Researcher: One serine marks this site, in the Asp-Ser-Leu motif where acyl carrier proteins typically attach their cofactor. The target is an acyl carrier protein from Mycoplasmopsis, and the binder is a nanobody, numbered sequentially along its chain.

Target: MDRNKIKDIVVARLEKISKKKITPESSLEELKIDSLSLAELIYETELEFKIRIEDEALLKIKTVNNVIDTILNAKKN

Starting nanobody: QVQLQESGGGLVQAGGSLRLSCAASGNTVSLPILGWYRQAPGKEREFVAAINRGGNTRYADSVKGRFTISRDNAKNTVYLQMNSLKPEDTAVYYCASLLRRYWGQGTQVTVSS

The two are predicted to dock like this:
């Protein structure tokens, strides 16, 4: 899966949650996206793309770019 | 790595209360979000409640107002206070990390009418 496709999916999902316009540089804290909502998005993404993302990765995610990179670098299931 | 152990299950009359505990051991700093799931006989495992390290919570609609999740970060323990129990709450209750990489063995809760 290429980065631009993942970016479009992640941005669309986060916009539905935050109800704000989002760029890859947007901070999740500034968008008021809590860690519970982020974890649900990651779980759905794991199922859709058959990838595995470790719980510890949630600690490193601050921006939309971080979400995209985490998905791109995830191990295949 | 991380182990989760549930306790506090048992048999209780409808309308009663139970408090479940989930003790986490190992590299517990890596557990930003913990939660409770349950599985009744013949049903799929379902979400009950979750809590992050900052204390923010989320509940399934079926337990809102009756169940309270809490967390003691110093003890690496998560609790589920279950009030106003109904026979429909009968299930094995599992503690788990949010992405479900670490699961406990489960504790049985049986609510008699």
């Amino acid at each position: 899966m290429d980065r631009n496709k993942i970016k479009d999916i992640v941005v669309a999902r986060l916009e539905k949650i935050s109800k704000k316009k989002i760029t890859p540089e947007s901070s999740l804290e500034e968008l008021k996206i809590d860690s519970l909502s982020l974890a649900e998005l990651i779980y759905e993404t794991e199922l859709e793309f058959k990838i595995r993302i470790e719980d510890e990765a949630l600690l490193k995610i601050k921006t939309v770019n971080n979400v995209i990179d985490t998905i791109l670098n995830a191990k295949k299931n | 790595q991380v182990q989760l152990q549930e306790s506090g299950g048992g048999l209780v009359q409808a309308g009663g209360s139970l408090r479940l505990s989930c003790a986490a051991s190992g590299n517990t700093v890596s557990l930003p979000i913990l939660g409770w799931y349950r599985q009744a006989p013949g049903k799929e495992r379902e979400f009950v409640a979750a809590i992050n390290r900052g204390g923010n919570t989320r509940y399934a609609d079926s337990v809102k107002g009756r169940f309270t999740i809490s967390r003691d970060n110093a003890k690496n323990t998560v609790y589920l206070q279950m009030n106003s129990l109904k026979p429909e709450d009968t299930a094995v209750y599992y503690c788990a990390s949010l992405l479900r990489r670490y699961w406990g063995q489960g504790t049985q809760v049986t609510v008699s009418s």

How do they meet?

Modeller: The structures and binding changes all come from a computational model, and none is measured. The site is largely helical, with acidic residues around hydrophobic ones. The binder's CDR1 touches target Ser35, Leu36 and Asp55, among others. CDR2 reaches target Asp34 and Glu40, while CDR3 runs from target Ala39 and Tyr43 across to Arg52 and Asp55.

Researcher: Is the S30Q+R101E variant predicted to out-bind the starting design, our first baseline?

Modeller: No, it falls short. In the baseline, Ser30 of CDR1 rests against target Glu56, and Arg101 of CDR3 lies beside the like-charged target Arg52. Glutamate might complement that arginine, but it would also approach target Glu54 and Asp55. No reliable pose emerges, and neither mutation can be singled out.

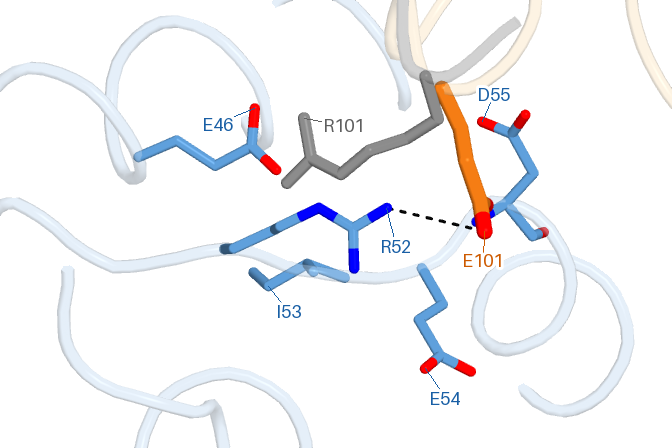
R101E near target Arg52, Glu54 and Asp55, with the old side chain gray, the new one orange and target residues blue. Here and below, any dashes link polar atoms that lie close in one sampled model; the text goes by what most predictions agree on, which may be fewer bonds.

Researcher: What does R58S do to the binder's predicted affinity?

Modeller: It lowers it. Arg58 in CDR2 forms salt bridges with target Asp34 and Glu40, hydrogen-bonds to Ser37 and leans on Leu36. The variant cannot be placed with confidence. Serine lacks both the reach and the charge, which probably matters in this version of the loop.

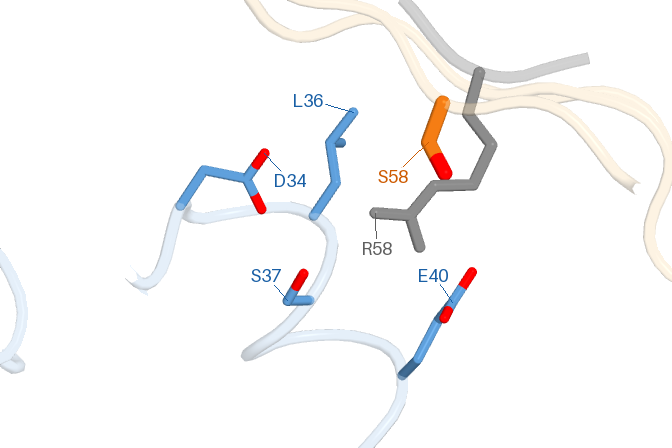
R58S with target Asp34, Leu36, Ser37 and Glu40.

Researcher: True or false: the R101S variant is predicted to bind less tightly than the baseline.

Modeller: False; it binds more tightly in the model and becomes the baseline. Where arginine crowded target Arg52, Ser101 hydrogen-bonds to Arg52, Glu54 and Asp55. The backbones of binder Leu98 and Leu99 gain bonds to target Asp55 and Arg52 respectively, though Leu99 leaves target Tyr43. Removing the repulsion and supplying a small hydroxyl group seems to let CDR3 settle closer.

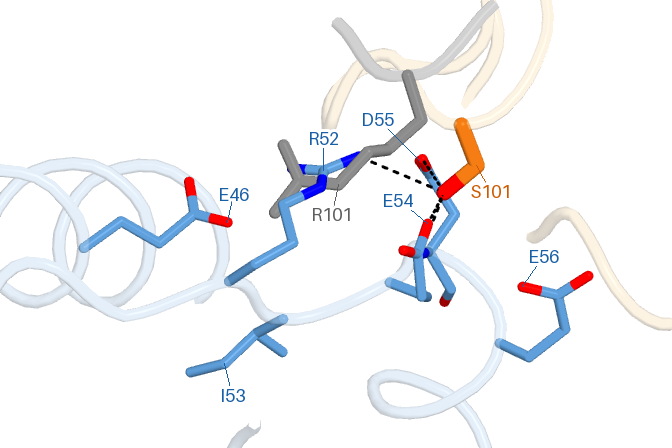
R101S beside target Arg52, Glu54 and Asp55.

Researcher: Does L99P make the modelled association less stable?

Modeller: Yes, it does. Leu99 in CDR3 nestles against target Ile42, Glu54, Asp55 and Leu58, with backbone hydrogen bonds to Arg52 and Asp55. Proline touches only Tyr43 and Asp55, and neighboring Leu98 loses its hold on the target too. Proline has no backbone NH and restricts the loop's shape, which plausibly explains the lost bonds.

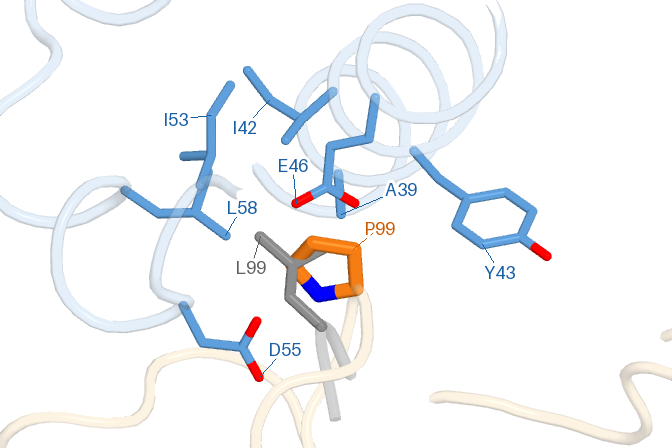
L99P among target Ile42, Tyr43, Asp55 and Leu58.

Researcher: Can R53W+L99I out-bind the baseline in the prediction?

Modeller: No, it falls short. Position 53 in CDR2 has no lasting contact with the target as either arginine or tryptophan. Ile99 still meets target Ile42, Asp55 and Leu58, and trades Glu54 for Ile53, but the backbone bond to Arg52 disappears. That loss may contribute, although this pair cannot separate the two mutations.

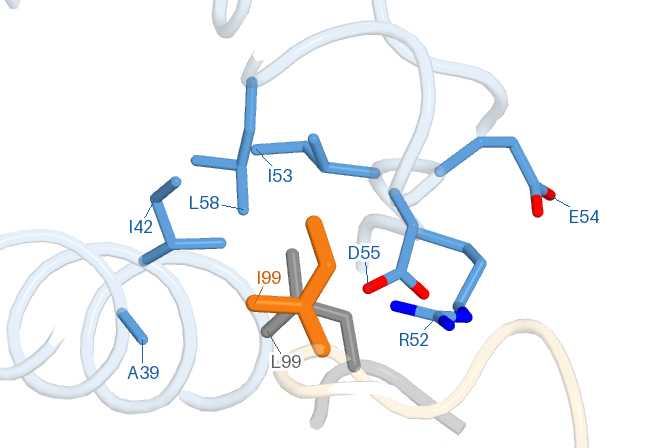
L99I with target Ile42, Arg52, Ile53, Asp55 and Leu58.

Researcher: What does L99I alone do to the expected affinity?

Modeller: It lowers it sharply. Leucine's fit against target Ile42 and Leu58 gives way to an uncertain pose. Isoleucine is similarly hydrophobic but branches next to the backbone, so shape may be the difficulty. The contacts do not explain why it fares less badly alongside R53W.

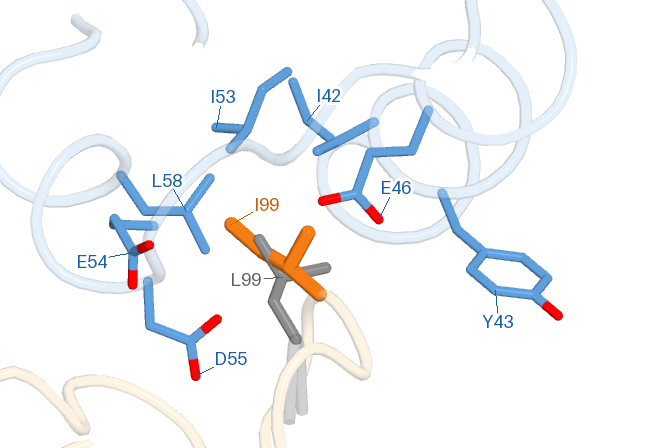
L99I near target Ile42, Glu54, Asp55 and Leu58.

Researcher: True or false: the model has S30R binding less tightly than the baseline.

Modeller: False; predicted binding is roughly equal, so Ser30 stays. The serine now only grazes target Asp55, Glu56 and Leu59. Arginine lies against Leu59 without forming a salt bridge to either acid, suggesting that this edge of the interface contributes little.

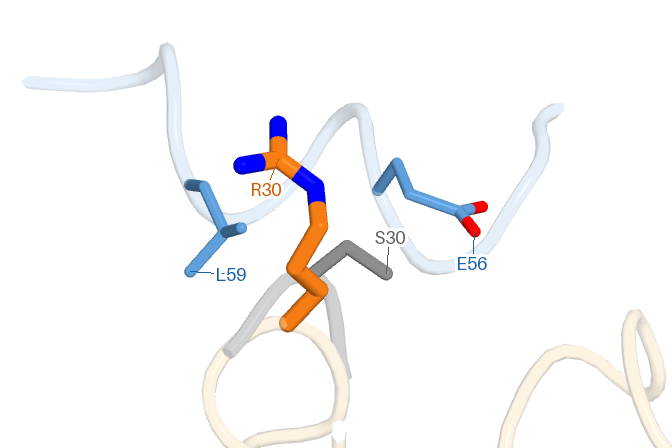
S30R beside target Glu56 and Leu59.

Researcher: Is L31Y+S101R expected to make the association less stable?

Modeller: Yes, much less stable, with no dependable pose. Leu31 in CDR1 normally touches target Asp55, and tyrosine adds bulk there. Restoring Arg101 removes the serine hydroxyl and presumably revives the repulsion with target Arg52. That fits the earlier gain from serine, but Tyr31's share is unknown.

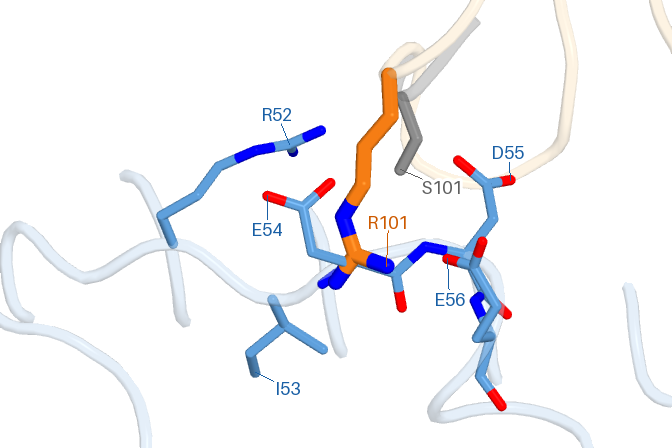
S101R near target Arg52, Glu54 and Asp55, with the variant laid onto the baseline's pose.

Researcher: Can S30A+S97R out-bind the baseline, according to the model?

Modeller: No, it falls far short and has no convincing placement. Ser30 is peripheral, whereas Ser97 in CDR3 sits against target Asp55 and hydrogen-bonds to it. Arginine offers the opposite charge to that aspartate but may be too long for so close an approach. I suspect position 97, though alanine at 30 is untested alone.

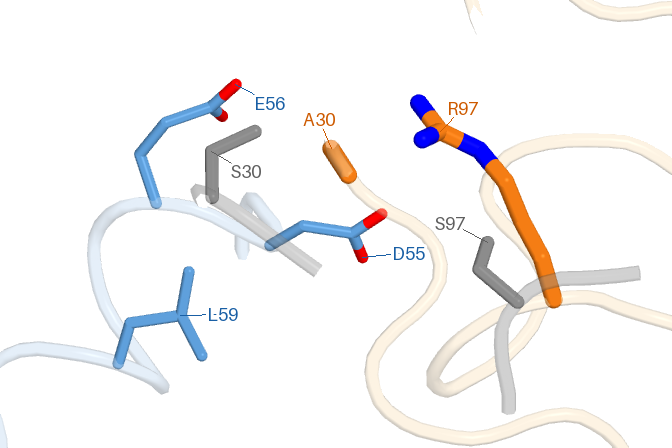
S97R and S30A with target Asp55, Glu56 and Leu59.

Researcher: What does R58T+R100S do to the computed affinity?

Modeller: It lowers it greatly. In the baseline, binder Arg58 forms a salt bridge with target Glu40. Arg100 in CDR3 forms one with target Glu46 and rests on Tyr43, despite lying near Arg52. The variant's pose is unresolved. Losing both positive charges against an acidic surface is a plausible cause, but I cannot divide the cost between them.

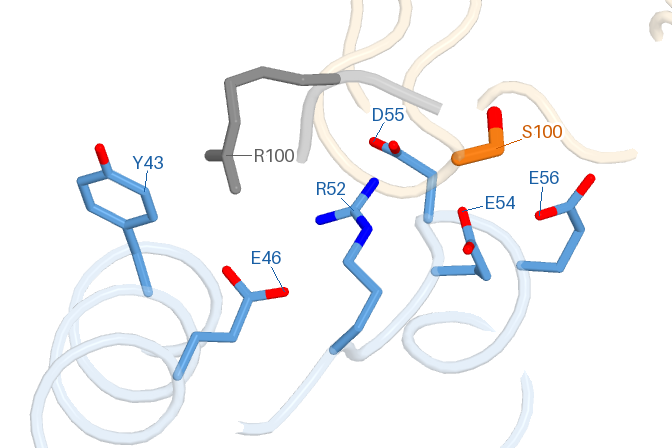
R100S near target Tyr43, Glu46 and Arg52, with the variant laid onto the baseline's pose.

Researcher: True or false: L99Y+S101Y is expected to bind less tightly than the baseline.

Modeller: True, far less tightly in the prediction, and no trustworthy pose appears. Leu99 fits against target Ile42 and Leu58, while Ser101 bonds to the stretch from Arg52 to Asp55. Both positions lie close to the target, so either aromatic ring, or both, could be too bulky.

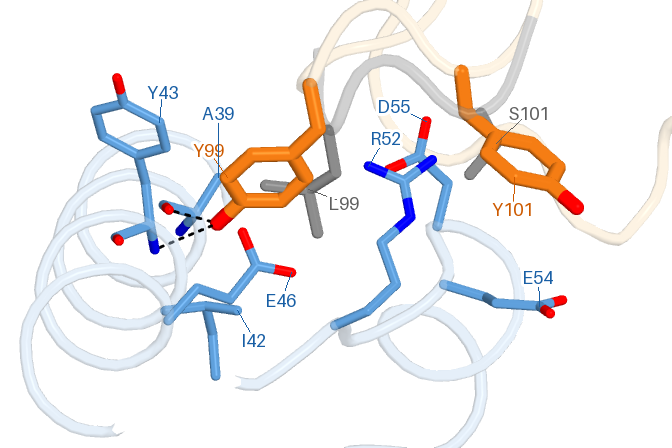
L99Y and S101Y among target Ile42, Tyr43, Arg52, Glu54 and Asp55.

Researcher: Does S97N make the predicted association less stable?

Modeller: Yes, by a wide margin. Ser97's hydrogen bond to target Asp55 gives way to a complex the model cannot settle. Asparagine can also donate hydrogen bonds, so polarity alone appears insufficient. Together with the arginine variant, this suggests a space suited to serine's small size.

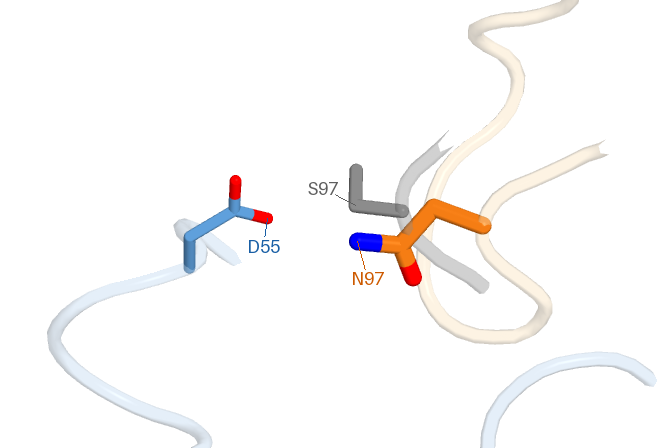
S97N beside target Asp55.

Researcher: Is T57Q predicted to out-bind the baseline?

Modeller: No, it ties, and Thr57 stays. This CDR2 position just brushes target Leu36 with either side chain. Glutamine's extra length finds no new partner, which probably explains the indifference.

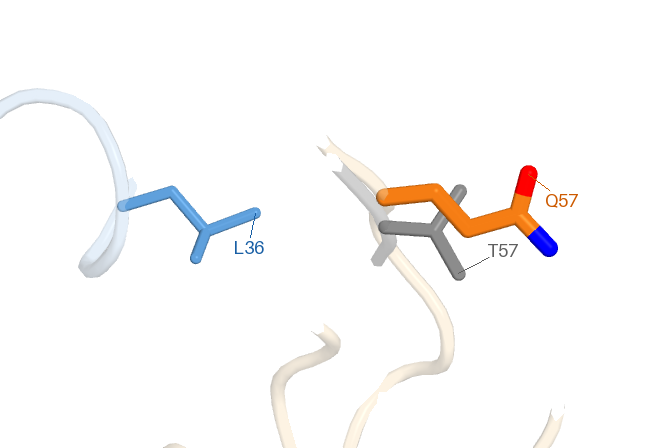
T57Q near target Leu36.

Researcher: What does L98Y do to the modelled affinity?

Modeller: It raises it substantially, and this variant becomes the baseline. Leu98 in CDR3 touches target Ala39. Tyrosine extends that contact to Glu40 and keeps the backbone bond to Asp55, while binder Leu99 regains target Tyr43. Alanine's small side chain likely leaves room for a broad ring to lie along the helix.

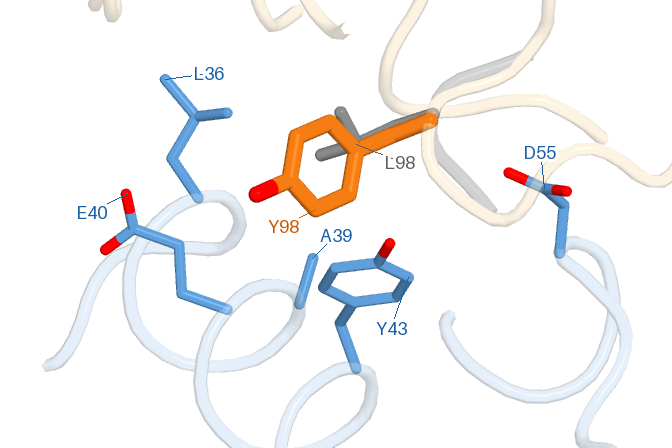
L98Y with target Leu36, Ala39, Glu40, Tyr43 and Asp55.

Researcher: True or false: Y98R is predicted to bind less tightly than this baseline.

Modeller: True, it does. Arginine keeps the backbone bond to target Asp55 but loses the packing against Ala39 and Glu40, and forms no salt bridge with that glutamate. Binder Leu99 picks up target Ile53 and Glu54, apparently without making up the loss. Covering this surface seems to matter more than matching its charge.

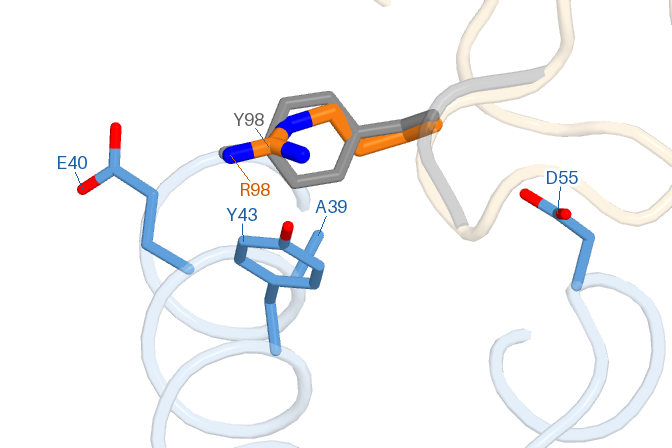
Y98R near target Ala39, Glu40, Tyr43 and Asp55.

Researcher: With Tyr98 in place, does L99I make the computed association less stable?

Modeller: Yes, far less stable. Yet isoleucine keeps the backbone bonds to target Arg52 and Asp55 and the packing on Ile42 and Leu58. It loses Tyr43 and gains Ala39, Ile53 and Glu54. These contacts do not account for so large a drop, but every variant carrying Ile99 fares worse than its baseline.

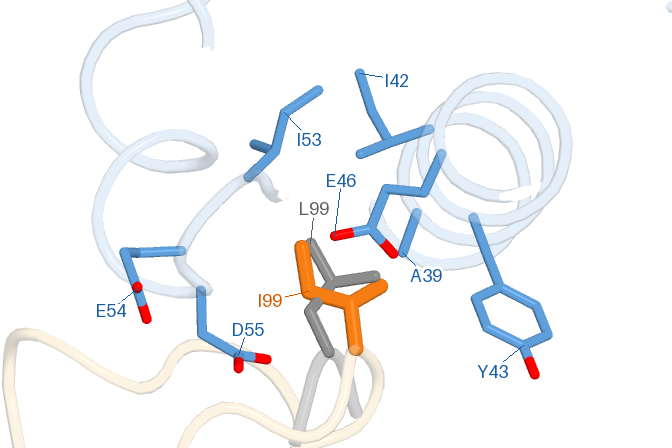
L99I among target Ala39, Ile42, Tyr43, Ile53 and Asp55.

Researcher: Can N52D+R58S out-bind the baseline in the model?

Modeller: Yes, it can, and both mutations are kept. In CDR2, Asn52 hydrogen-bonds to target Ser35. Asp52 instead packs against Ser35 and Leu36 and bonds to the backbone of Leu36, despite the like charge of nearby Asp34. Ser58 replaces arginine's salt bridge to target Glu40 with a hydrogen bond. Binder Asn56 gains contact with target Asp34, while binder Arg100 loses both its bridge to Glu46 and its closeness to target Arg52.

Aspartate often suits the exposed backbone NH groups at the start of a helix, which may help here. Since R58S alone weakens predicted binding in the starting design, its effect seems to depend on context. Neither mutation is tested alone on this baseline, so the gain belongs to the pair.

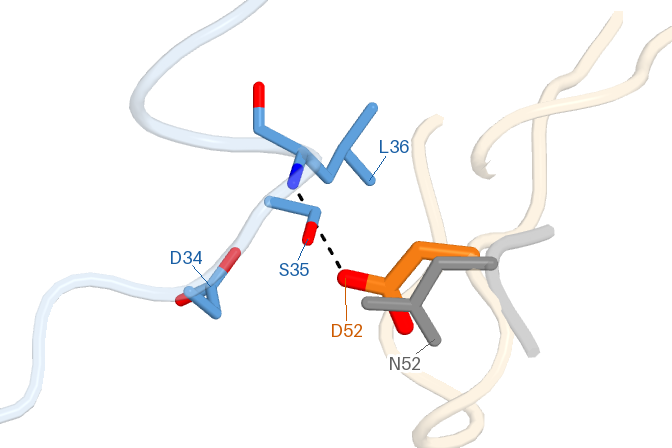
N52D beside target Asp34, Ser35 and Leu36.

Researcher: Which design comes out best overall?

Modeller: That last one, carrying N52D+R58S+L98Y+R101S. Its interface is modelled with confidence, and it is predicted to bind far better than the starting nanobody.

Final nanobody: QVQLQESGGGLVQAGGSLRLSCAASGNTVSLPILGWYRQAPGKEREFVAAIDRGGNTSYADSVKGRFTISRDNAKNTVYLQMNSLKPEDTAVYYCASYLRSYWGQGTQVTVSS

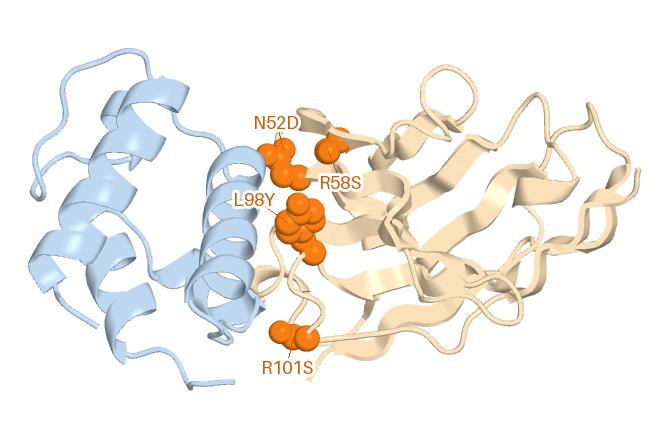
The final complex, with the target pale blue, the binder pale orange and side chains that differ from the start as orange spheres.

Researcher: What does this target want from a binder?

Modeller: The predictions favor a CDR3 fitted closely around target Asp55. Small serines at binder positions 97 and 101 hydrogen-bond to it, as does the backbone between them. Position 98 favors tyrosine, whose ring covers target Leu36, Ala39 and Glu40. Position 99 favors leucine, seated against target Ile42, Tyr43 and Leu58. Arg100 also rests on Tyr43, though its value is never isolated.

In CDR2, the favored pairing is Asp52 by the backbone of target Leu36 and Ser58 by target Glu40. Binder positions 30 and 57 show little preference in the single mutations tried.

The predictions argue against larger side chains at 97, proline or isoleucine at 99, arginine at 98 or 101, and shortening Arg58 by itself in the starting design. Although the site is acidic, no variant that adds an arginine improves predicted binding. Close fit and well-placed hydrogen bonds appear to count for more.